# Antibody variants against a Lysobacter DUF6968 domain-containing protein

Target sequence: MWLAERRLRRVAADGSVATVRVRIGQPRTHRDDCVCAVELDSGSGPASRHEIHGVDAWQAIVLAMGFARAMLQAQLRQGHRLLWPDDDEPYALDDLFPSAK

Starting Fv, numbered sequentially along each chain: VH: QVQLVQSGAEVKKPGASVKVSCKGSSYGSALLNIHWVRQAPGQRLEWIGEIRTLEGEAYYNQKFKGRVTLTVDISASTAYMELSSLRSEDTAVYYCARPKISKRKLNDLEVWGQGTLVTVSS VL: DVVMTQSPLSLPVTPGEPASISCRSSQSLVDSDGDNYLNWYLQKPGQSPQLLIYGGSNRDSGVPDRFSGSGSGTDFTLKISRVEAEDVGVYYCMQSLNNISTFGQGTKVEIK

This is the structural model for those sequences.
Amino acid sequence: MWLAERRLRRVAADGSVATVRVRIGQPRTHRDDCVCAVELDSGSGPASRHEIHGVDAWQAIVLAMGFARAMLQAQLRQGHRLLWPDDDEPYALDDLFPSAK
Amino acid sequence: QVQLVQSGAEVKKPGASVKVSCKGSSYGSALLNIHWVRQAPGQRLEWIGEIRTLEGEAYYNQKFKGRVTLTVDISASTAYMELSSLRSEDTAVYYCARPKISKRKLNDLEVWGQGTLVTVSS
Amino acid sequence: DVVMTQSPLSLPVTPGEPASISCRSSQSLVDSDGDNYLNWYLQKPGQSPQLLIYGGSNRDSGVPDRFSGSGSGTDFTLKISRVEAEDVGVYYCMQSLNNISTFGQGTKVEIK
Repeated sequence: MWLAERRLRRVAADGSVATVRVRIGQPRTHRDDCVCAVELDSGSGPASRHEIHGVDAWQAIVLAMGFARAMLQAQLRQGHRLLWPDDDEPYALDDLFPSAK
Repeated sequence: QVQLVQSGAEVKKPGASVKVSCKGSSYGSALLNIHWVRQAPGQRLEWIGEIRTLEGEAYYNQKFKGRVTLTVDISASTAYMELSSLRSEDTAVYYCARPKISKRKLNDLEVWGQGTLVTVSS
Repeated sequence: DVVMTQSPLSLPVTPGEPASISCRSSQSLVDSDGDNYLNWYLQKPGQSPQLLIYGGSNRDSGVPDRFSGSGSGTDFTLKISRVEAEDVGVYYCMQSLNNISTFGQGTKVEIK
């Protein structure tokens, strides 16, 4: 069960465009910790799915959000552009993942 | 269940480099903090360094004087340790490991890879 | 740099008897919250290391209660209340304070 989804457009260096969906799962108890799923689905093959563990649901969500950011950052490092779905505004990771560092 | 699977044994000449891989299982948490430890024949365990994926930071044992580089490829679920300018003293089994899920960074390394033998010989 | 010193380096034991391993740090390993950055590992012959004790005194999941850790600051002890044959191997302490980790020399425990 998904808690949240973020949809964006990915433009590759060759100009090809894909809709990318990043999903954060509902945290669930797993033995003596909690697990929160993170999924990136670009529609062009199997979704990239990861299970992120935390000591409790709060930590699992926080770490899962961090992992989602890392997955999107990797797309940018590959030379892809990330845009908002309905206009050509850049998808700025710092705007979407609060990061005071 | 979490597992760390390492690349196979390597034989290298002095002066070369080696890159050992450590692949996490389907549990992505294995990639968040990976430590590297080596053990030369008959010697103690020796900590090499760690990489903290979300922070984008790596910490290194000073002994290696910038010869070691730790990286993570998130899309491949794989961590890497590259050791350059190899010497015969670098012959060892190299392990990757990750700490327990915990509130503090105690580096209580709970999950270990199977080890990768790197042999440096003329 | 933190120096970790284990004693003894070799510990032949009789099954059923207690064993005790000492680990001393050149610097205090306790932080301002009272947490000790000291872990114990066992490496059985031919195997990867396995975590036994974390934070000075906490047993990892699945570790038998015959293993106990104690101490704080600079002096730490691992005790095995009744040594069993499967306890043979090399025991290591490891400090992890300040983002840099250091192992002790190891204590080889073997049946005499």

All structures and binding outcomes here are computed predictions, not measurements.

## Round 1: VH S102D

What does aspartate do at this CDR-H3 position? The mutation is predicted to be neutral, and the starting design remains the current lead. Although the pose shifts, VH residue 102 still hydrogen-bonds to target Q59 through its backbone, which may explain the tolerance.

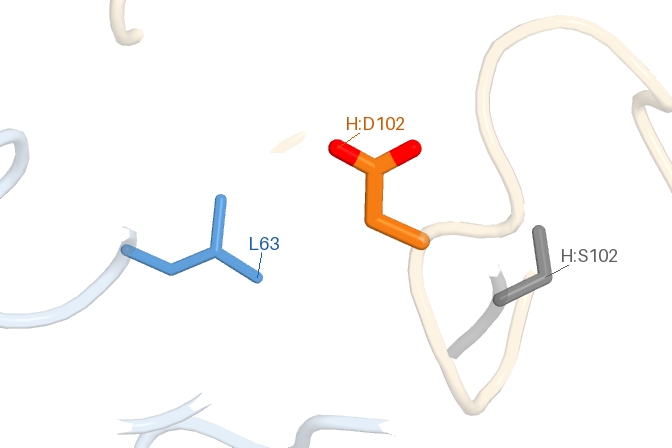
VH S102D near target L63, with the old binder overlaid on the new pose (old side chain gray, new orange, target blue). These views use one predicted model apiece and draw its polar contacts as dashes; a bond that most other predictions lack is treated as absent in the text.

## Round 2: VH L54D

Can aspartate replace this CDR-H2 leucine? Predicted binding is weaker. VH L54 rests against L63 and G66 on a target helix, whereas the variant cannot be placed reliably. This nonpolar patch probably offers little compensation for stripping water from a carboxylate.

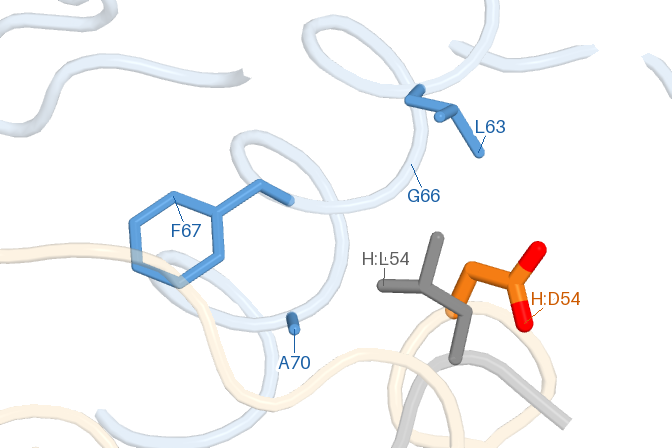
VH L54D beside target L63, G66, F67 and A70.

## Round 3: VH S29N

How does asparagine compare with serine here in CDR-H1? It is predicted to be beneficial, and the variant becomes the current lead.

VH N29 keeps serine's hydrogen bond to the target H53 backbone and adds packing against H53, plausibly through its longer reach. Its backbone bond to target E51 disappears, but VH S26 forms one instead. In the framework, VH I74 now meets target M71, and VH S75 hydrogen-bonds to target Q78.

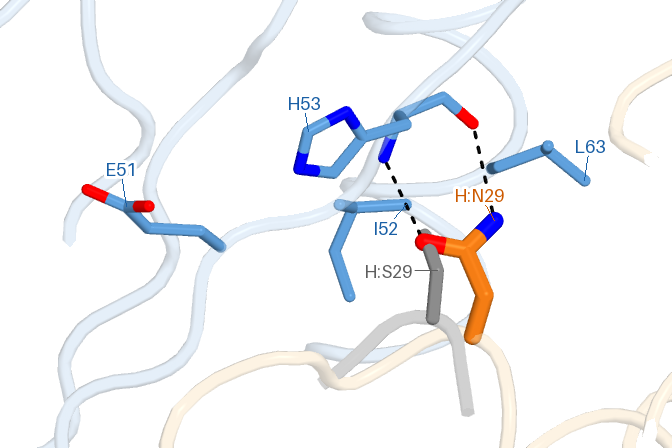
VH S29N with target E51, I52, H53 and L63.

## Round 4: VH G28I/K103G

What if CDR-H1 gains a side chain while CDR-H3 loses one? The pair is predicted to be highly damaging. In the current lead, VH G28 pairs backbones with target E51 and VH K103 lies against target V55; the variant has no dependable pose. Crowding at the target strand, lost packing or both could be responsible.

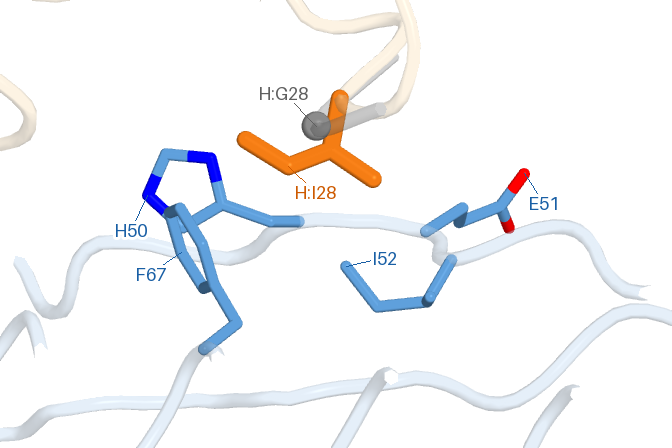
VH G28I with target H50, E51, I52 and F67.

## Round 5: VH S26G

Does trimming this CDR-H1 serine to glycine matter? The mutation is predicted to destabilize the complex. The backbone bond to target E51 goes, as does the packing of VH N29, L31 and I74 against target H53, F67 and M71, respectively. Glycine could make the same bond, so its flexibility may be loosening the loop.

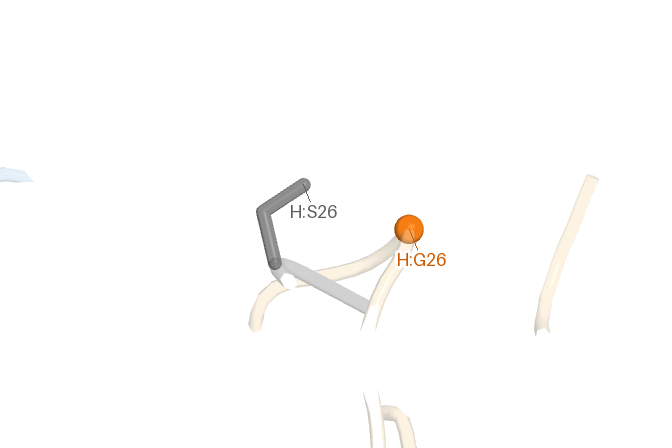
VH S26G, with the old binder overlaid on the new pose.

## Round 6: VH G28Y/L32M

How does CDR-H1 respond to tyrosine and methionine together? Predicted binding is far weaker. VH G28 had bonded to the target E51 backbone and VH L32 had touched target F67, but now no reliable pose emerges. As in round 4, bulk at VH position 28 is a suspect, though neither round isolates it.

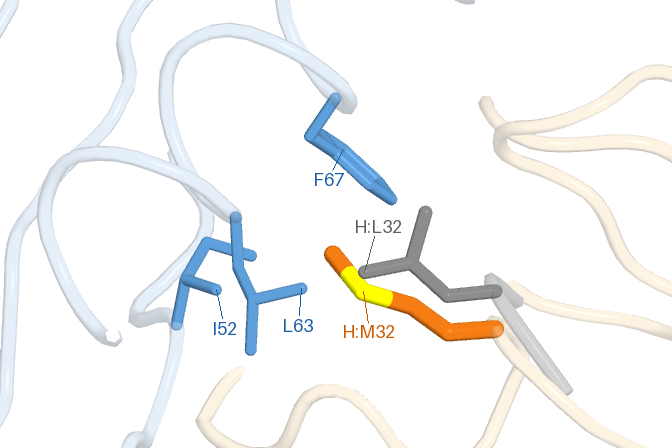
VH L32M near target I52, L63 and F67.

## Round 7: VH S26G/S102G

What follows from putting glycine into both CDR-H1 and CDR-H3? The combination is predicted to be harmful. VH G102 retains the backbone bond to target Q59, but VH G26 again lets go of target E51, and CDR-H1 packing against target H53 and F67 fades. Given round 5, VH S26G could account for this alone.

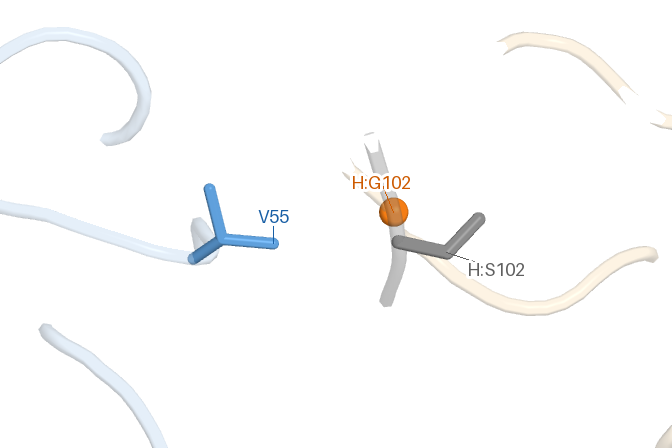
VH S102G near target V55.

## Round 8: VH T53R/S102Q

Do arginine in CDR-H2 and glutamine in CDR-H3 suit this target? Together they are predicted to be strongly deleterious. VH T53 had only grazed target A70, while VH S102 bonded to target Q59; the variant's placement is uncertain. Arginine may fit poorly beside the nonpolar helix face, but glutamine could also contribute.

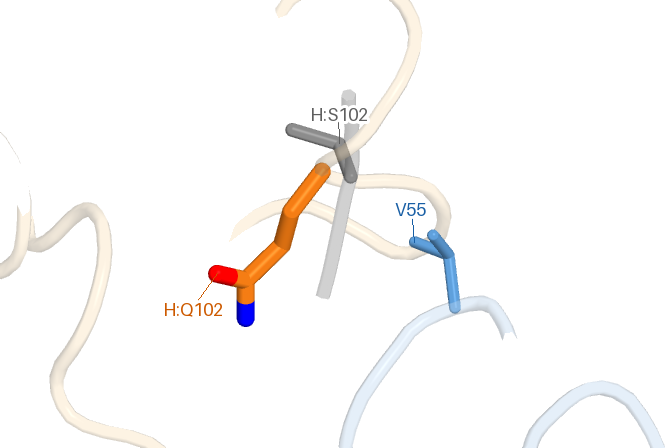
VH S102Q near target V55.

## Round 9: VH T53L

What about leucine at the same CDR-H2 position? It is predicted to be advantageous and joins VH S29N in the current lead.

Where threonine merely brushed target A70, leucine settles against both F67 and A70. A larger hydrocarbon side chain probably covers this hydrophobic surface better, outweighing the lost bond between VH S75 and target Q78.

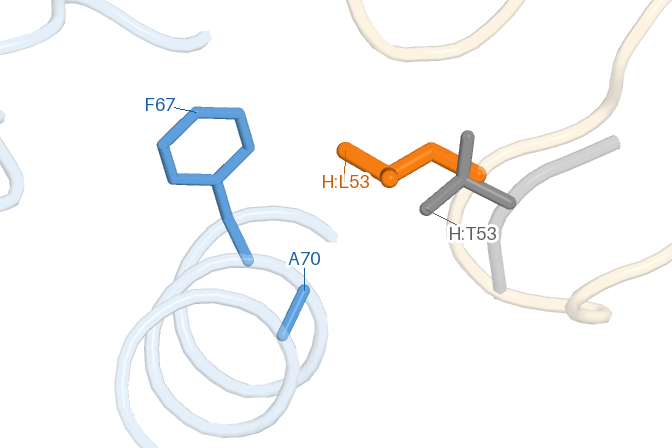
VH T53L beside target F67 and A70.

## Round 10: VH S26N/N29L

Can CDR-H1 take asparagine and leucine at these positions? The pair is predicted to destabilize the complex severely. Neither new residue holds a steady contact, so the old links to target E51 and H53 vanish, and VH L31 leaves target F67. Leucine's side chain cannot hydrogen-bond, which may matter, although the two mutations' effects cannot be separated.

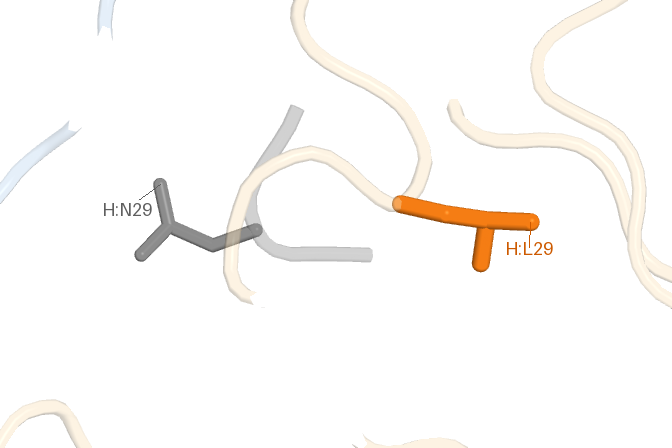
VH N29L, with the old binder overlaid on the new pose.

## Round 11: VH K103H

Is histidine a substitute for this CDR-H3 lysine? Predicted binding is much weaker. Lysine's contact with target V55 is lost, VH I101 also leaves V55, and VH S102 releases target Q59, although the VH I74 backbone gains a bond to target H50. Lysine's flexible hydrocarbon stem may provide packing that a shorter ring cannot.

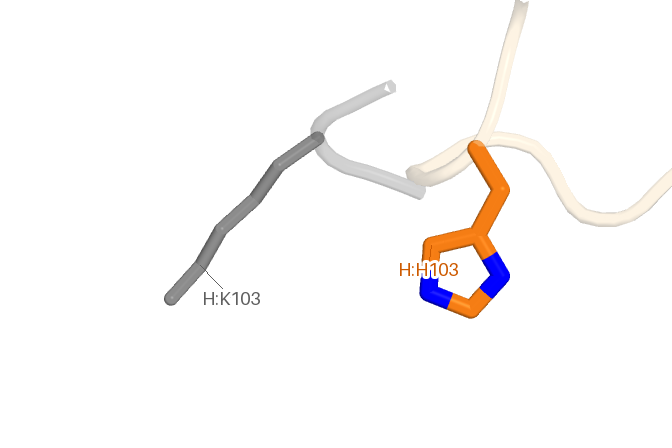
VH K103H, with the old binder overlaid on the new pose.

## Round 12: VH I101T

What happens when this CDR-H3 isoleucine becomes threonine? The mutation is predicted to be deleterious. Threonine still touches target G54 and V55 but no longer H53, while VH N29 picks up target I52. The smaller, more polar side chain seems to cover the strand less well.

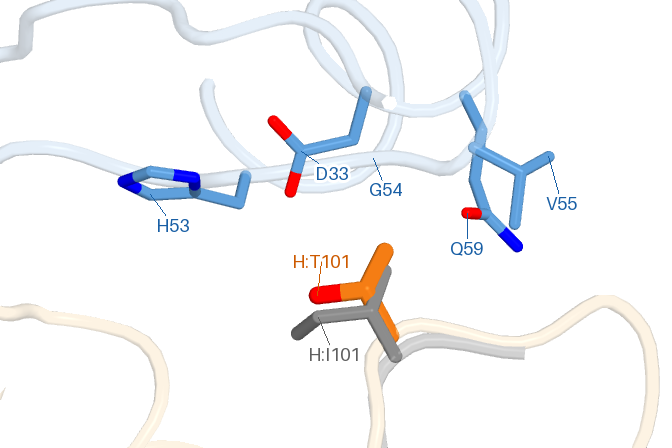
VH I101T with target D33, H53, G54, V55 and Q59.

## Round 13: VH I101D

How does aspartate fare there? It is predicted to be very harmful. None of isoleucine's packing against target H53, G54 and V55 persists, and VH S102 loses target Q59. Burying a charge is probably costly, and nearby target D33 may repel it.

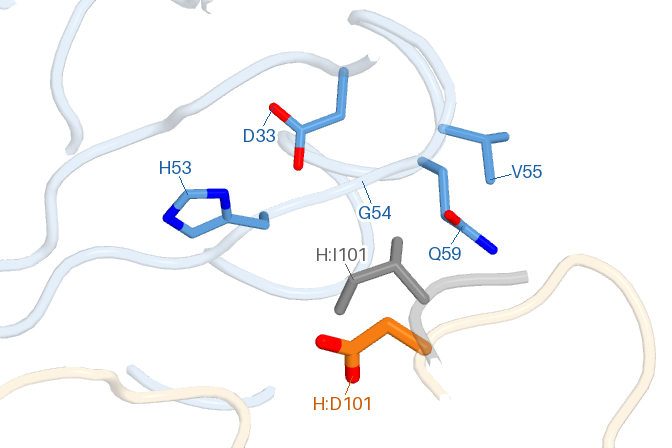
VH I101D with target D33, H53, G54, V55 and Q59.

## Round 14: VH L32P

Can proline stand in for this CDR-H1 leucine? The mutation is predicted to be severely damaging. VH L32 nestles against target L63 and F67 in the current lead, while the variant finds no convincing pose. Proline has less reach and no backbone NH, so it may both remove packing and distort the loop.

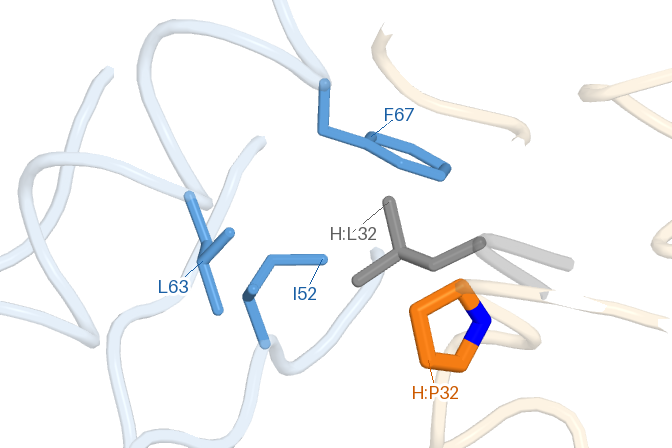
VH L32P near target I52, L63 and F67.

## Round 15: VH Y27K/I101D

What do opposite charges in CDR-H1 and CDR-H3 bring? Predicted binding is far weaker. Both original residues lean on target H53, and the variant cannot be positioned with confidence. VH I101D carries a large predicted penalty alone, leaving lysine's share unknown.

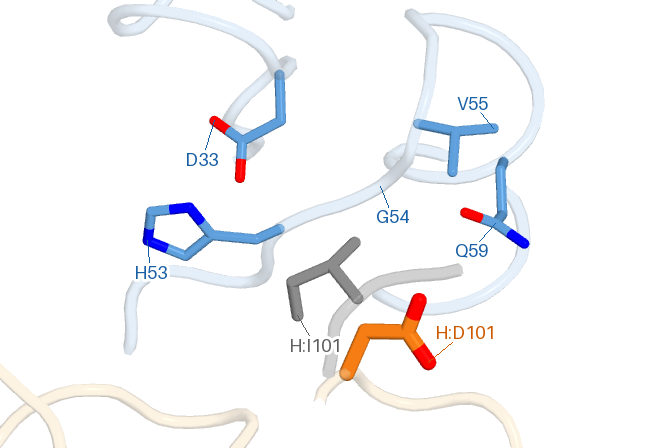
VH I101D in the paired variant, with target D33, H53, G54, V55 and Q59.

## Round 16: VH Y27F/G56D

How do phenylalanine in CDR-H1 and aspartate in CDR-H2 combine? They are predicted to stabilize the complex, and both enter the current lead.

VH F27 preserves tyrosine's packing against target H53, suggesting that the hydroxyl is dispensable. VH D56 forms a salt bridge with target R77, where glycine had no lasting contact. Meanwhile, VH I74 gains packing against target H50, and VH I101 loses target V55. The salt bridge is a plausible cause, but neither mutation is tested alone.

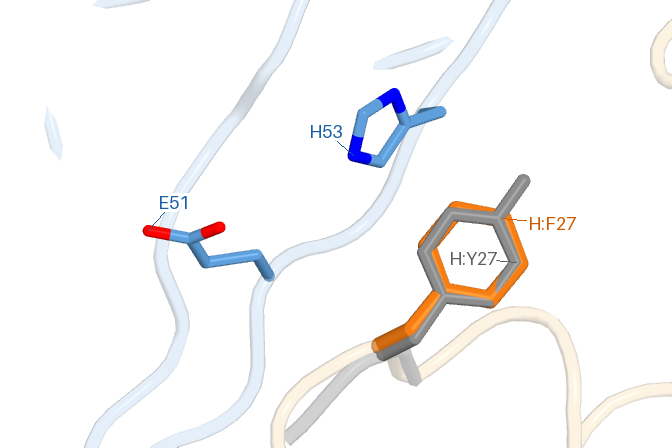
VH Y27F beside target E51 and H53.

## VH Y27F/S29N/T53L/G56D

This combination is the best overall, with far stronger predicted binding than the starting design and a confidently modelled interface.

Its sequence: VH: QVQLVQSGAEVKKPGASVKVSCKGSSFGNALLNIHWVRQAPGQRLEWIGEIRLLEDEAYYNQKFKGRVTLTVDISASTAYMELSSLRSEDTAVYYCARPKISKRKLNDLEVWGQGTLVTVSS VL: DVVMTQSPLSLPVTPGEPASISCRSSQSLVDSDGDNYLNWYLQKPGQSPQLLIYGGSNRDSGVPDRFSGSGSGTDFTLKISRVEAEDVGVYYCMQSLNNISTFGQGTKVEIK

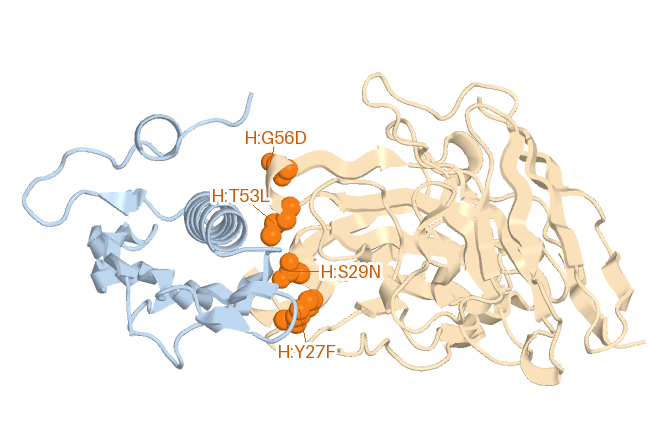
The whole final complex, with the target pale blue, the binder pale orange and side chains differing from the start as orange spheres.

## What this target wants from a binder

Along the target strand, the predictions favor backbone pairing of VH S26 and G28 with target E51. Around target H53, they favor asparagine at VH 29, an aromatic ring at VH 27 and isoleucine at VH 101. VH K103 covers target V55, while VH 102 reaches target Q59 through its backbone and tolerates aspartate.

On the target helix, the predictions favor hydrophobic side chains: leucines at VH 31, 32, 53 and 54, plus framework VH I74, cover target L63, G66, F67, A70 and M71. An acidic residue at VH 56 appears to complement target R77.

They argue against aspartate at VH 54 or 101, threonine at VH 101, glycine at VH 26, proline at VH 32 and histidine at VH 103. Bulk at VH 28, leucine at VH 29 and arginine at VH 53 also look unfavorable, though only on the evidence of paired mutations.